Target, the central domain-containing protein of a Paenibacillus IS66 transposase (possibly one domain of it): MPPSQDKTGTVAEQGLQFCNQLFAIERELKDESPKKRFTIREERSRPVLDAYLEWLRHQRSRTLPRSKLGKAITYSLNQ

Starting nanobody (VHH): QVQLAESGGGLVQPGGSLRLSCSASGGTFPIRLMGWYRQAPGKQRELVASIWDVKKPFTNYADSVKGRFTISRDNVEKRVYLEMNNLKPEDTAVYYCNAFDGTGFYWGQGTQVTVSS

In silico complex, binder last:
């Protein structure tokens, strides 16, 4: 959903961009071994989640549920 | 606040090449995430490519552009590039530069790429 004149987008749209980045990383992993997937998730998905958490702290006055996407992705990465 | 400006779009024949450039100004550099999205008429905007400036830098690509498109960045000149080779009519879209500076996402105004014989 393109923001026509909004340079930052809505909070929901910004959250979706983190999802897009995490899904892109997961697509790169579909044919990799479990050990390789763990390593790449630590090197790539973890920094994306760290950026997401940093962004959430900045948006603290917002109602975006910090836990929904973040918890699901963190649970998956801990596998 | 980061301001983004795209350039390099245009009309090209199938099989041709274009290089998009996005200049970033304002904000604190290096910018952690930069990338390209595209939107064709009647379709949703989709991620094309992204590049992360983290401890082990990495890139991501949409499946439809892998092997044909290359994203790169120049932190000194504060630019991100999208090198597009072997262009197809399906690549026709408005291409948007996107950046995350640690506090928010920013978009450019878009540049049109048209692939047609």
């Amino acid at each position: 959903m393109p923001p026509s004149q909004d340079k930052t987008g809505t909070v929901a749209e910004q959250g979706l961009q983190f999802c897009n980045q995490l899904f892109a990383i997961e697509r790169e992993l579909k044919d990799e071994s479990p050990k390789k997937r763990f390593t790449i998730r630590e090197e790539r998905s973890r920094p994306v989640l760290d950026a997401y958490l940093e962004w959430l702290r900045h948006q603290r006055s917002r109602t975006l549920p910090r836990s929904k996407l973040g918890k699901a992705i963190t649970y998956s990465l801990n596998q | 606040q980061v301001q983004l400006a795209e350039s390099g779009g245009g009309l090209v024949q199938p099989g041709g090449s274009l290089r998009l450039s996005c200049s970033a100004s304002g904000g604190t550099f290096p910018i952690r995430l930069m990338g390209w999205y595209r939107q064709a008429p009647g379709k949703q905007r989709e991620l094309v490519a992204s590049i992360w400036d983290v401890k082990k830098p990495f890139t991501n690509y949409a499946d439809s552009v892998k092997g044909r498109f290359t994203i790169s960045r120049d932190n000194v000149e504060k630019r991100v590039y999208l090198e597009m080779n072997n262009l197809k009519p399906e690549d026709t879209a408005v291409y948007y530069c996107n950046a995350f500076d640690g506090t928010g996402f920013y978009w450019g105004q878009g540049t049109q790429v048209t692939v047609s014989s």

The site lay on target helices, running from Gln14 to Ile25 and from Glu43 to Arg62. It combined hydrophobic residues such as Phe18, Val48 and Trp55 with polar and charged ones such as Gln17, Gln21 and Glu54. The binder engaged it through all three CDR loops and part of the framework. Numbering is sequential along each chain and follows no antibody scheme. All structures and outcomes were computed, and none was confirmed by experiment.

Round 1 introduced F105N in CDR3, and predicted binding was greatly reduced from that of the starting design. Binder Phe105 had packed against target Gln14, Gln17 and Phe18 and made a backbone hydrogen bond to Gln14. The variant had no reliable binding pose, which suggested that a small polar amide could not replace the ring's broad nonpolar surface.

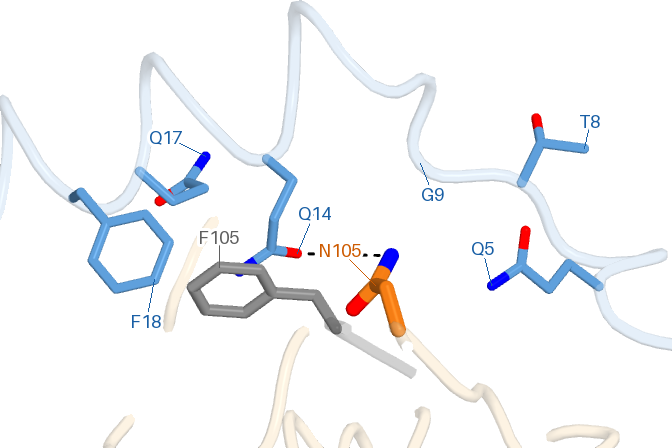
F105N beside target Gln14, Gln17 and Phe18, with the old side chain in gray, the new one in orange and target residues in blue. Here and below, any dashes link polar atoms that lie close in one sampled model; the text goes by what most predictions agree on, which may be fewer bonds.

In round 2, R32K+W52Y+D53L+T103S underperformed the starting design by a wide margin in silico. In CDR1, Arg32 had formed a salt bridge with target Glu54, and in CDR3, Thr103 had rested against target His58. In CDR2, Asp53 had lacked a stable contact, whereas Trp52 had covered target Gln21, Val48 and Ala51 and hydrogen-bonded to Gln21. No dependable pose emerged. Shrinking the indole was a plausible cause, but it was not isolated.

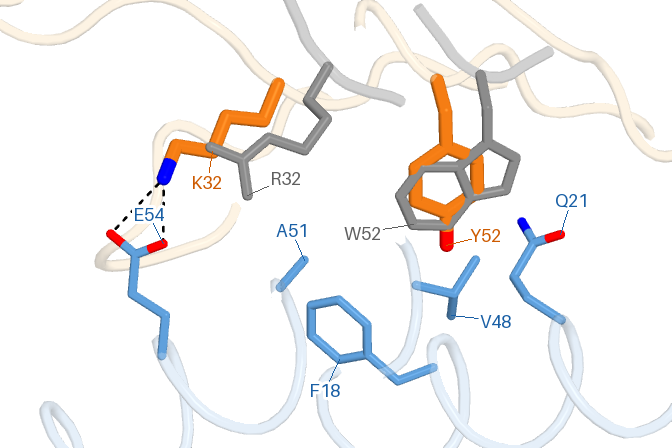
W52Y and R32K with target Phe18, Gln21, Val48, Ala51 and Glu54.

Round 3 tried R32K+G104A, which was computed to be favorable and became the running best. Lys32 kept the positive charge and the salt bridge to target Glu54. In CDR3, Ala104 grazed target Gln14 and Trp55, as glycine had, and now also Thr8, against which binder Trp107 began to pack. The added methyl may have steadied the loop, although neither change could be credited separately.

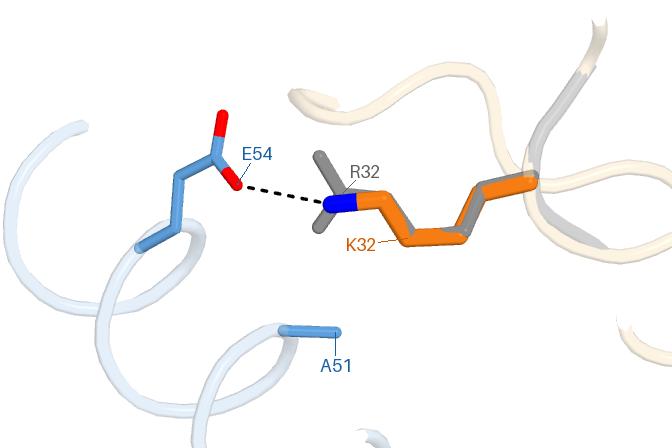
R32K with target Ala51 and Glu54.

With S50F in CDR2, round 4 left predicted binding essentially unchanged, and the change was not kept. The serine's hydrogen bond to target Gln21 gave way to ring packing on Gln21 and Ala24. Binder Asn60 and Thr103 gained hydrogen bonds involving backbone atoms, with target Ala24 and Trp55 respectively. Meanwhile, binder Tyr37 lost its packing on target Gln17, and both Tyr37 and Leu47 lost contact with target Asn20. These gains and losses apparently balanced.

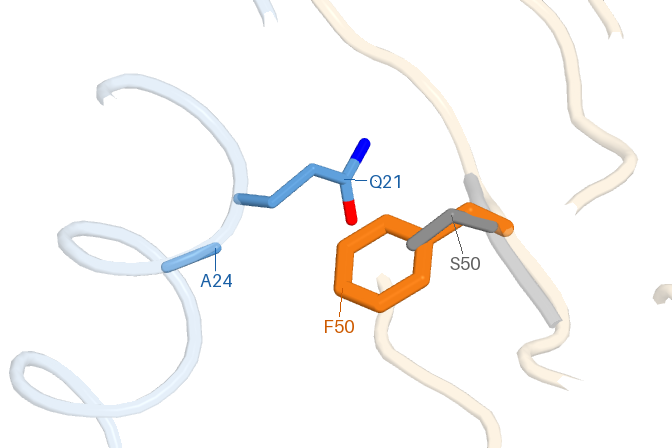
S50F with target Gln21 and Ala24.

The round 5 pair, W52L+F105H, was expected to reduce affinity sharply. It replaced the indole over target Gln21, Val48 and Ala51 with a smaller aliphatic group, and the phenyl ring by target Phe18 with a more polar imidazole. The binder could not be placed with confidence, consistent with a need for large hydrophobic rings at one or both positions.

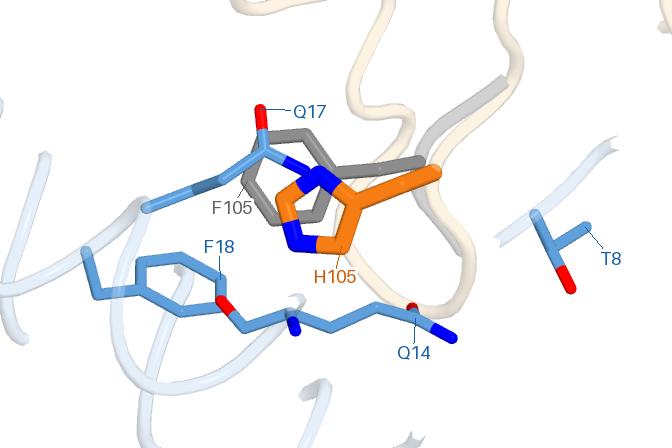
F105H, laid onto the earlier design's pose, with target Thr8, Gln14, Gln17 and Phe18.

Round 6 combined W52N+F58E+N98Y+T103Y and was computed to be strongly unfavorable. In CDR2, polar side chains replaced both Trp52 and Phe58, which had packed on target Ile25 and Arg44. In CDR3, bulky tyrosines replaced Asn98, a hydrogen-bond partner of target Gln17, and Thr103, next to target His58. No credible pose remained, and lost packing could not be distinguished from possible crowding.

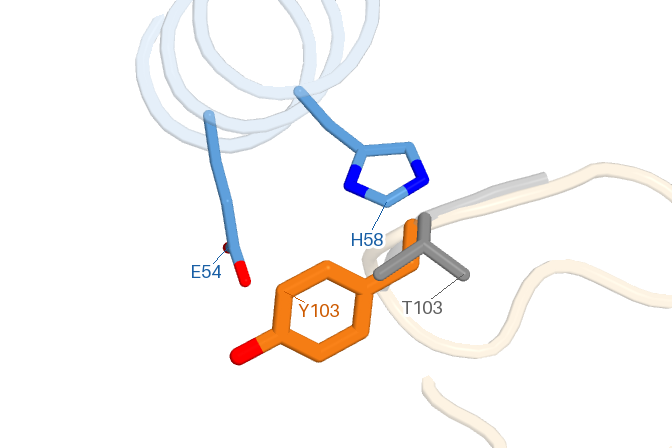
T103Y, laid onto the earlier design's pose, with target Glu54 and His58.

In round 7, G102S in CDR3 outperformed the running best in silico and replaced it. Glycine had made only marginal contact with target Glu54, and serine brushed both Glu54 and Trp55. Such faint contacts did not explain the gain, though serine may have restricted loop flexibility while placing a hydroxyl near the acidic side chain.

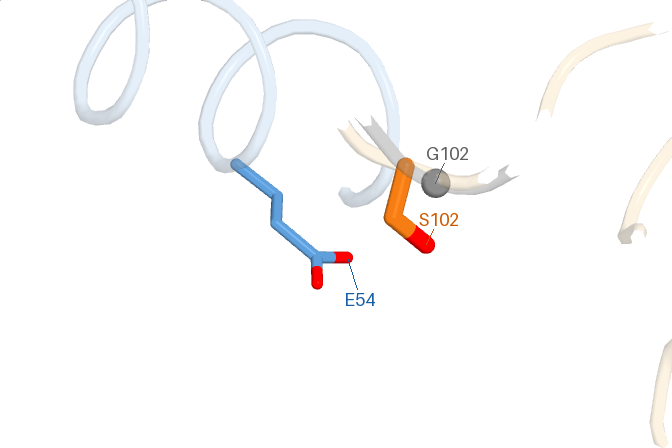
G102S with target Glu54.

Round 8 brought S50R+K56P+N98S+Y106W, for which predicted binding fell steeply. Binder Ser50 and Asn98 had hydrogen-bonded to target Gln21 and Gln17, respectively, and Tyr106 in CDR3 had packed on target Thr8. Lys56 in CDR2 had formed a salt bridge with target Glu43, which proline cannot do. The variant lacked a trustworthy pose, and no single cause could be assigned.

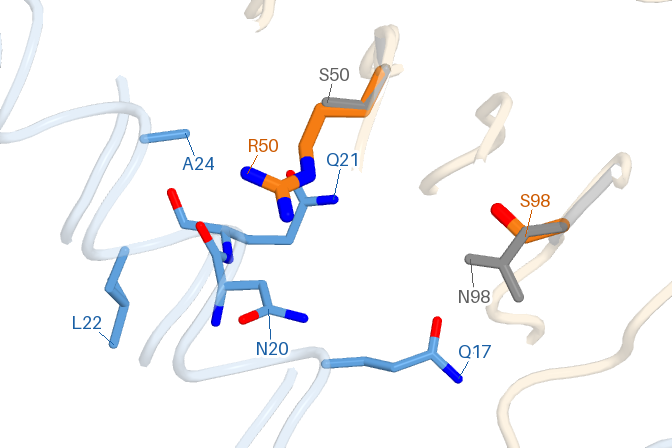
S50R and N98S, laid onto the earlier design's pose, with target Gln17, Asn20, Gln21, Leu22 and Ala24.

For round 9, N98R+F100L was computed to be highly unfavorable. A long, charged arginine replaced the compact amide bonded to target Gln17. Nearby in CDR3, leucine offered less surface than Phe100, which had spanned target Phe18, Ala51 and Trp55. No reliable pose was found, and either change could have contributed.

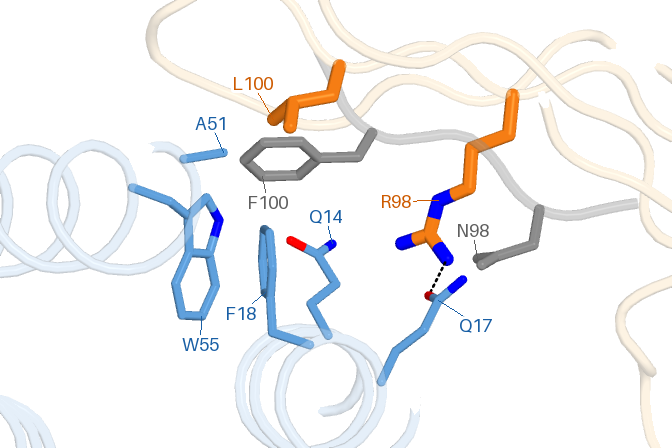
F100L and N98R with target Gln14, Gln17, Phe18, Ala51 and Trp55.

N98R+T103S, in round 10, markedly underperformed the running best in silico. Binder Thr103 had packed on target His58 and made a backbone hydrogen bond to Gln59, and serine retained its hydroxyl but not its methyl. The pose was again uncertain. The arginine facing target Gln17, shared with the previous round, was the likelier cause.

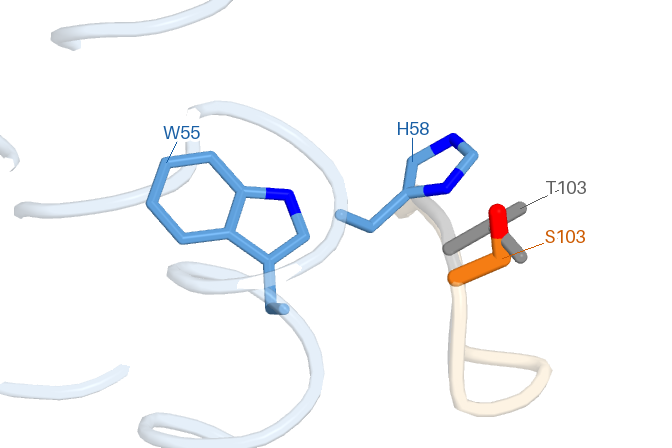
T103S with target Trp55 and His58.

Round 11 altered CDR2 with V54G+K56R, which was expected to reduce affinity. Glycine lost the packing that Val54 had made on target Pro47. Arg56 still lay against target Glu43 but lacked the lysine's salt bridge, so preserving the charge had not preserved the pairing. Either loss could have accounted for the decline.

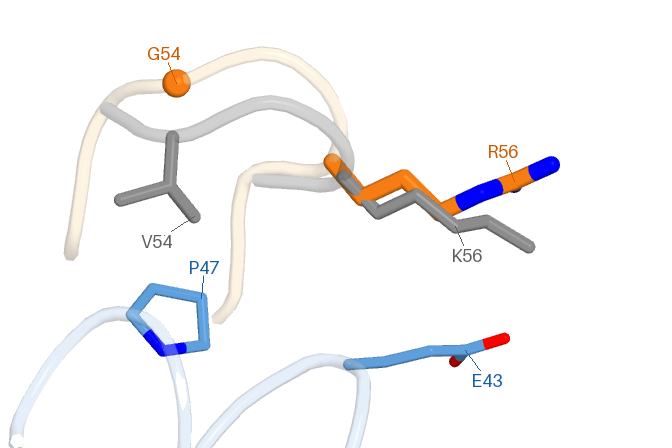
K56R and V54G with target Glu43 and Pro47.

Round 12 tested N98R alone, and predicted binding was greatly reduced. Replacing the asparagine bonded to target Gln17 was enough to leave the binder without a well-defined pose. With the rest of this design held constant, the longer, charged side chain apparently could not be accommodated.

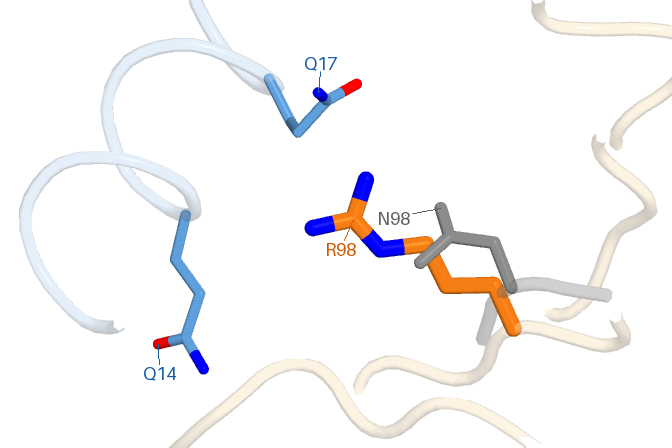
N98R with target Gln14 and Gln17.

In round 13, F58Y+T103L was computed to be strongly unfavorable. Binder Tyr58 kept the packing on target Ile25 and Arg44 and added a hydrogen bond to the Arg44 backbone. Leu103 retained its contacts with target His58 and Gln59 and added a backbone hydrogen bond to Trp55, while binder Ala104 packed on target Thr8. The contacts did not explain the decline, showing that additional bonds did not guarantee a better prediction.

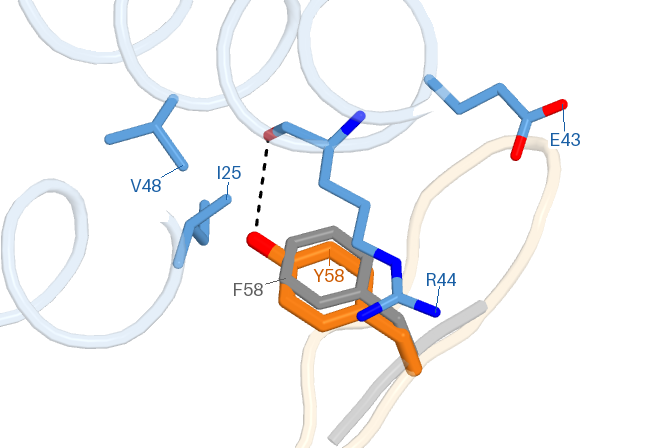
F58Y with target Ile25, Glu43, Arg44 and Val48.

Round 14 applied S50H+V54I+F105S+Y106L, a set expected to reduce affinity substantially. It enlarged the binder side chains at target Gln21 and Pro47, and removed the aromatic rings at target Phe18 and Thr8. No convincing pose resulted. The loss of Phe105 to a small polar residue echoed round 1, although the other changes may have added to the effect.

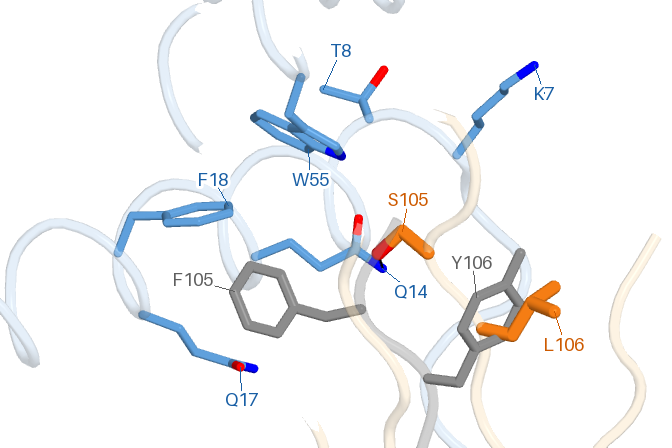
F105S and Y106L with target Lys7, Thr8, Gln14, Gln17, Phe18 and Trp55.

The round 15 variant, F58Q+S102Y+A104T+F105L, underperformed heavily in silico. The pose shifted, with binder Tyr102 reaching target Phe18, Gln21 and Ala51, and Thr104 packing on target Thr8. Leu105 left target Gln14 and Phe18 for Gly9 and Glu13 while remaining on Gln17. Binder Gln58 kept target Arg44 but lost Ile25, and the salt bridge from Lys32 to target Glu54 disappeared. The new contacts apparently did not compensate for those displaced.

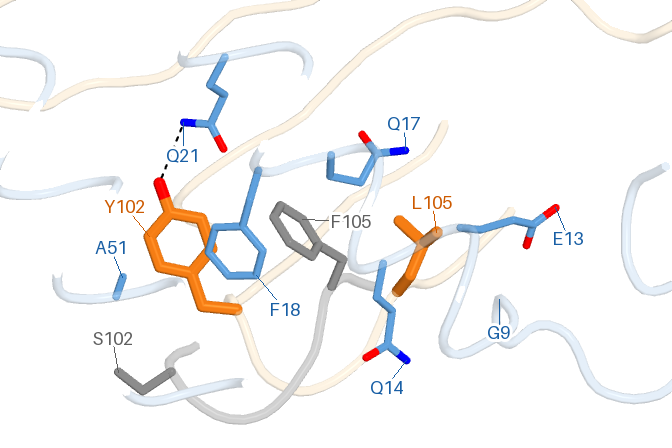
F105L and S102Y with target Gly9, Glu13, Gln14, Gln17, Phe18, Gln21 and Ala51.

Round 16 combined D53L+N98R+F100L+T103S, which was expected to enhance affinity and became the running best. In a shifted pose, Arg98 hydrogen-bonded to target Gln17, and Leu100 packed on target Phe18 without reaching Ala51 or Trp55. Ser103 kept target His58 and Gln59 and added a backbone hydrogen bond to Arg62, while Leu53 made no stable contact. Binder Phe29, Trp52 and Asn60 gained contacts with target His58, Phe18 and Gln21, respectively. Binder Leu33 lost its packing on target Gln21, and Tyr37 lost its packing on target Gln17 and its bond to Asn20.

Each of these changes had appeared in an unfavorable variant, so the benefit seemed to depend on the combination. The shift may have made room for the arginine, but no individual change could be credited.

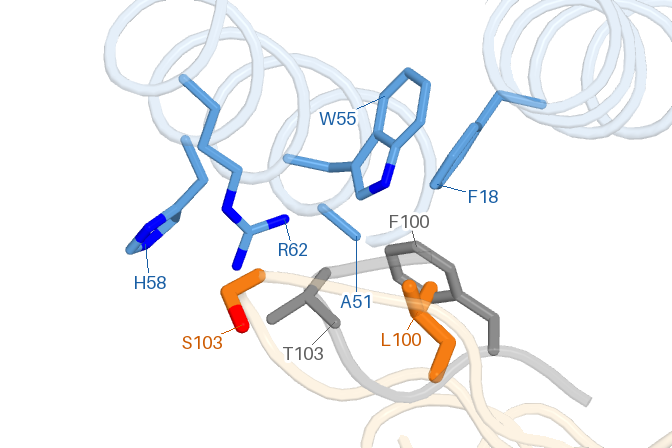
T103S and F100L with target Phe18, Ala51, Trp55, His58 and Arg62.

With L33I+F58L in round 17, predicted binding dropped far below that of the new running best. Leu33 in CDR1 had only skimmed target Gln17, whereas Phe58 had packed on target Ile25 and Arg44. No secure pose was obtained. Losing the flat ring was the more evident explanation, though isoleucine's branching could also have disturbed CDR1.

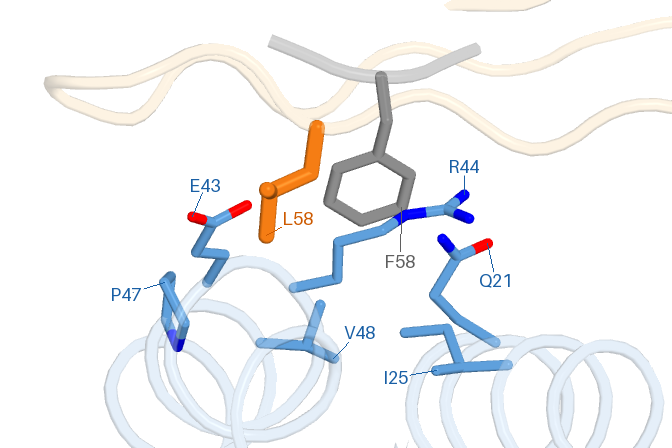
F58L with target Gln21, Ile25, Glu43, Arg44, Pro47 and Val48.

Round 18 introduced K32E+F58H, which was computed to be strongly unfavorable. Binder Lys32 had packed on target Ala51 and paired with Glu54, so glutamate risked charge repulsion. Histidine also offered target Ile25 a smaller, more polar ring than Phe58 had. The pose could not be established, and the two effects were not separated.

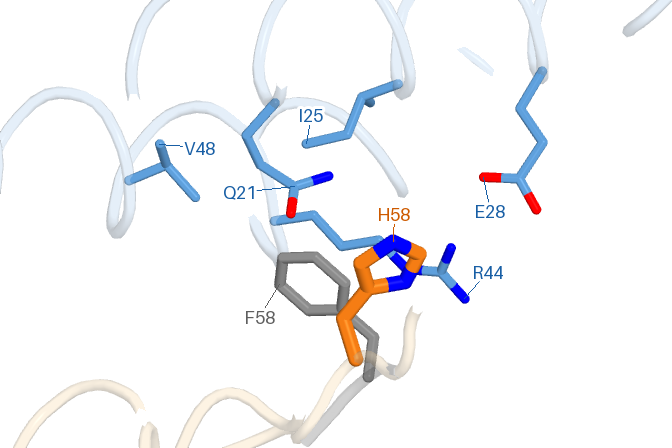
F58H, laid onto the earlier design's pose, with target Gln21, Ile25, Glu28, Arg44 and Val48.

The best design overall came from round 16 and carried R32K+D53L+N98R+F100L+G102S+T103S+G104A. Its interface was modelled with confidence, and its predicted binding was greatly improved over the start.

Final sequence: QVQLAESGGGLVQPGGSLRLSCSASGGTFPIKLMGWYRQAPGKQRELVASIWLVKKPFTNYADSVKGRFTISRDNVEKRVYLEMNNLKPEDTAVYYCRALDSSAFYWGQGTQVTVSS

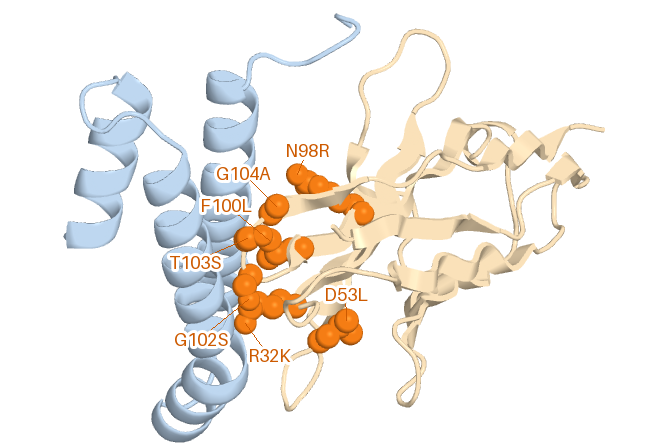
The whole final complex, with the target in pale blue, the binder in pale orange and side chains that differ from the start as orange spheres.

The predictions favored a binder with an aromatic core: Phe105 against target Gln14, Gln17, Phe18 and Trp55, Trp52 across target Phe18, Gln21, Val48 and Ala51, and Phe58 on target Ile25 and Arg44. Every variant that replaced one of these rings fared much worse in silico, although only position 105 was tested alone.

Around that core, they favored a positive side chain at binder position 32 for target Glu54, with Val54 on target Pro47, Lys56 against target Glu43 and Phe29 on target His58. Small residues suited binder positions 102 to 104, where Ser102 ultimately hydrogen-bonded to target Glu54 and Ser103 engaged target His58, Gln59 and Arg62. Target Gln17 and Gln21 were served by hydrogen-bonding partners, Arg98 for the former and Trp52 and Asn60 for the latter. Arg98 and Leu100 were favored only in company with Leu53 and Ser103. The predictions argued against installing Arg98 alone and against replacing the core rings, and, on the weaker evidence of combined changes, against bulky residues at binder positions 102 and 103 or a negative charge facing target Glu54.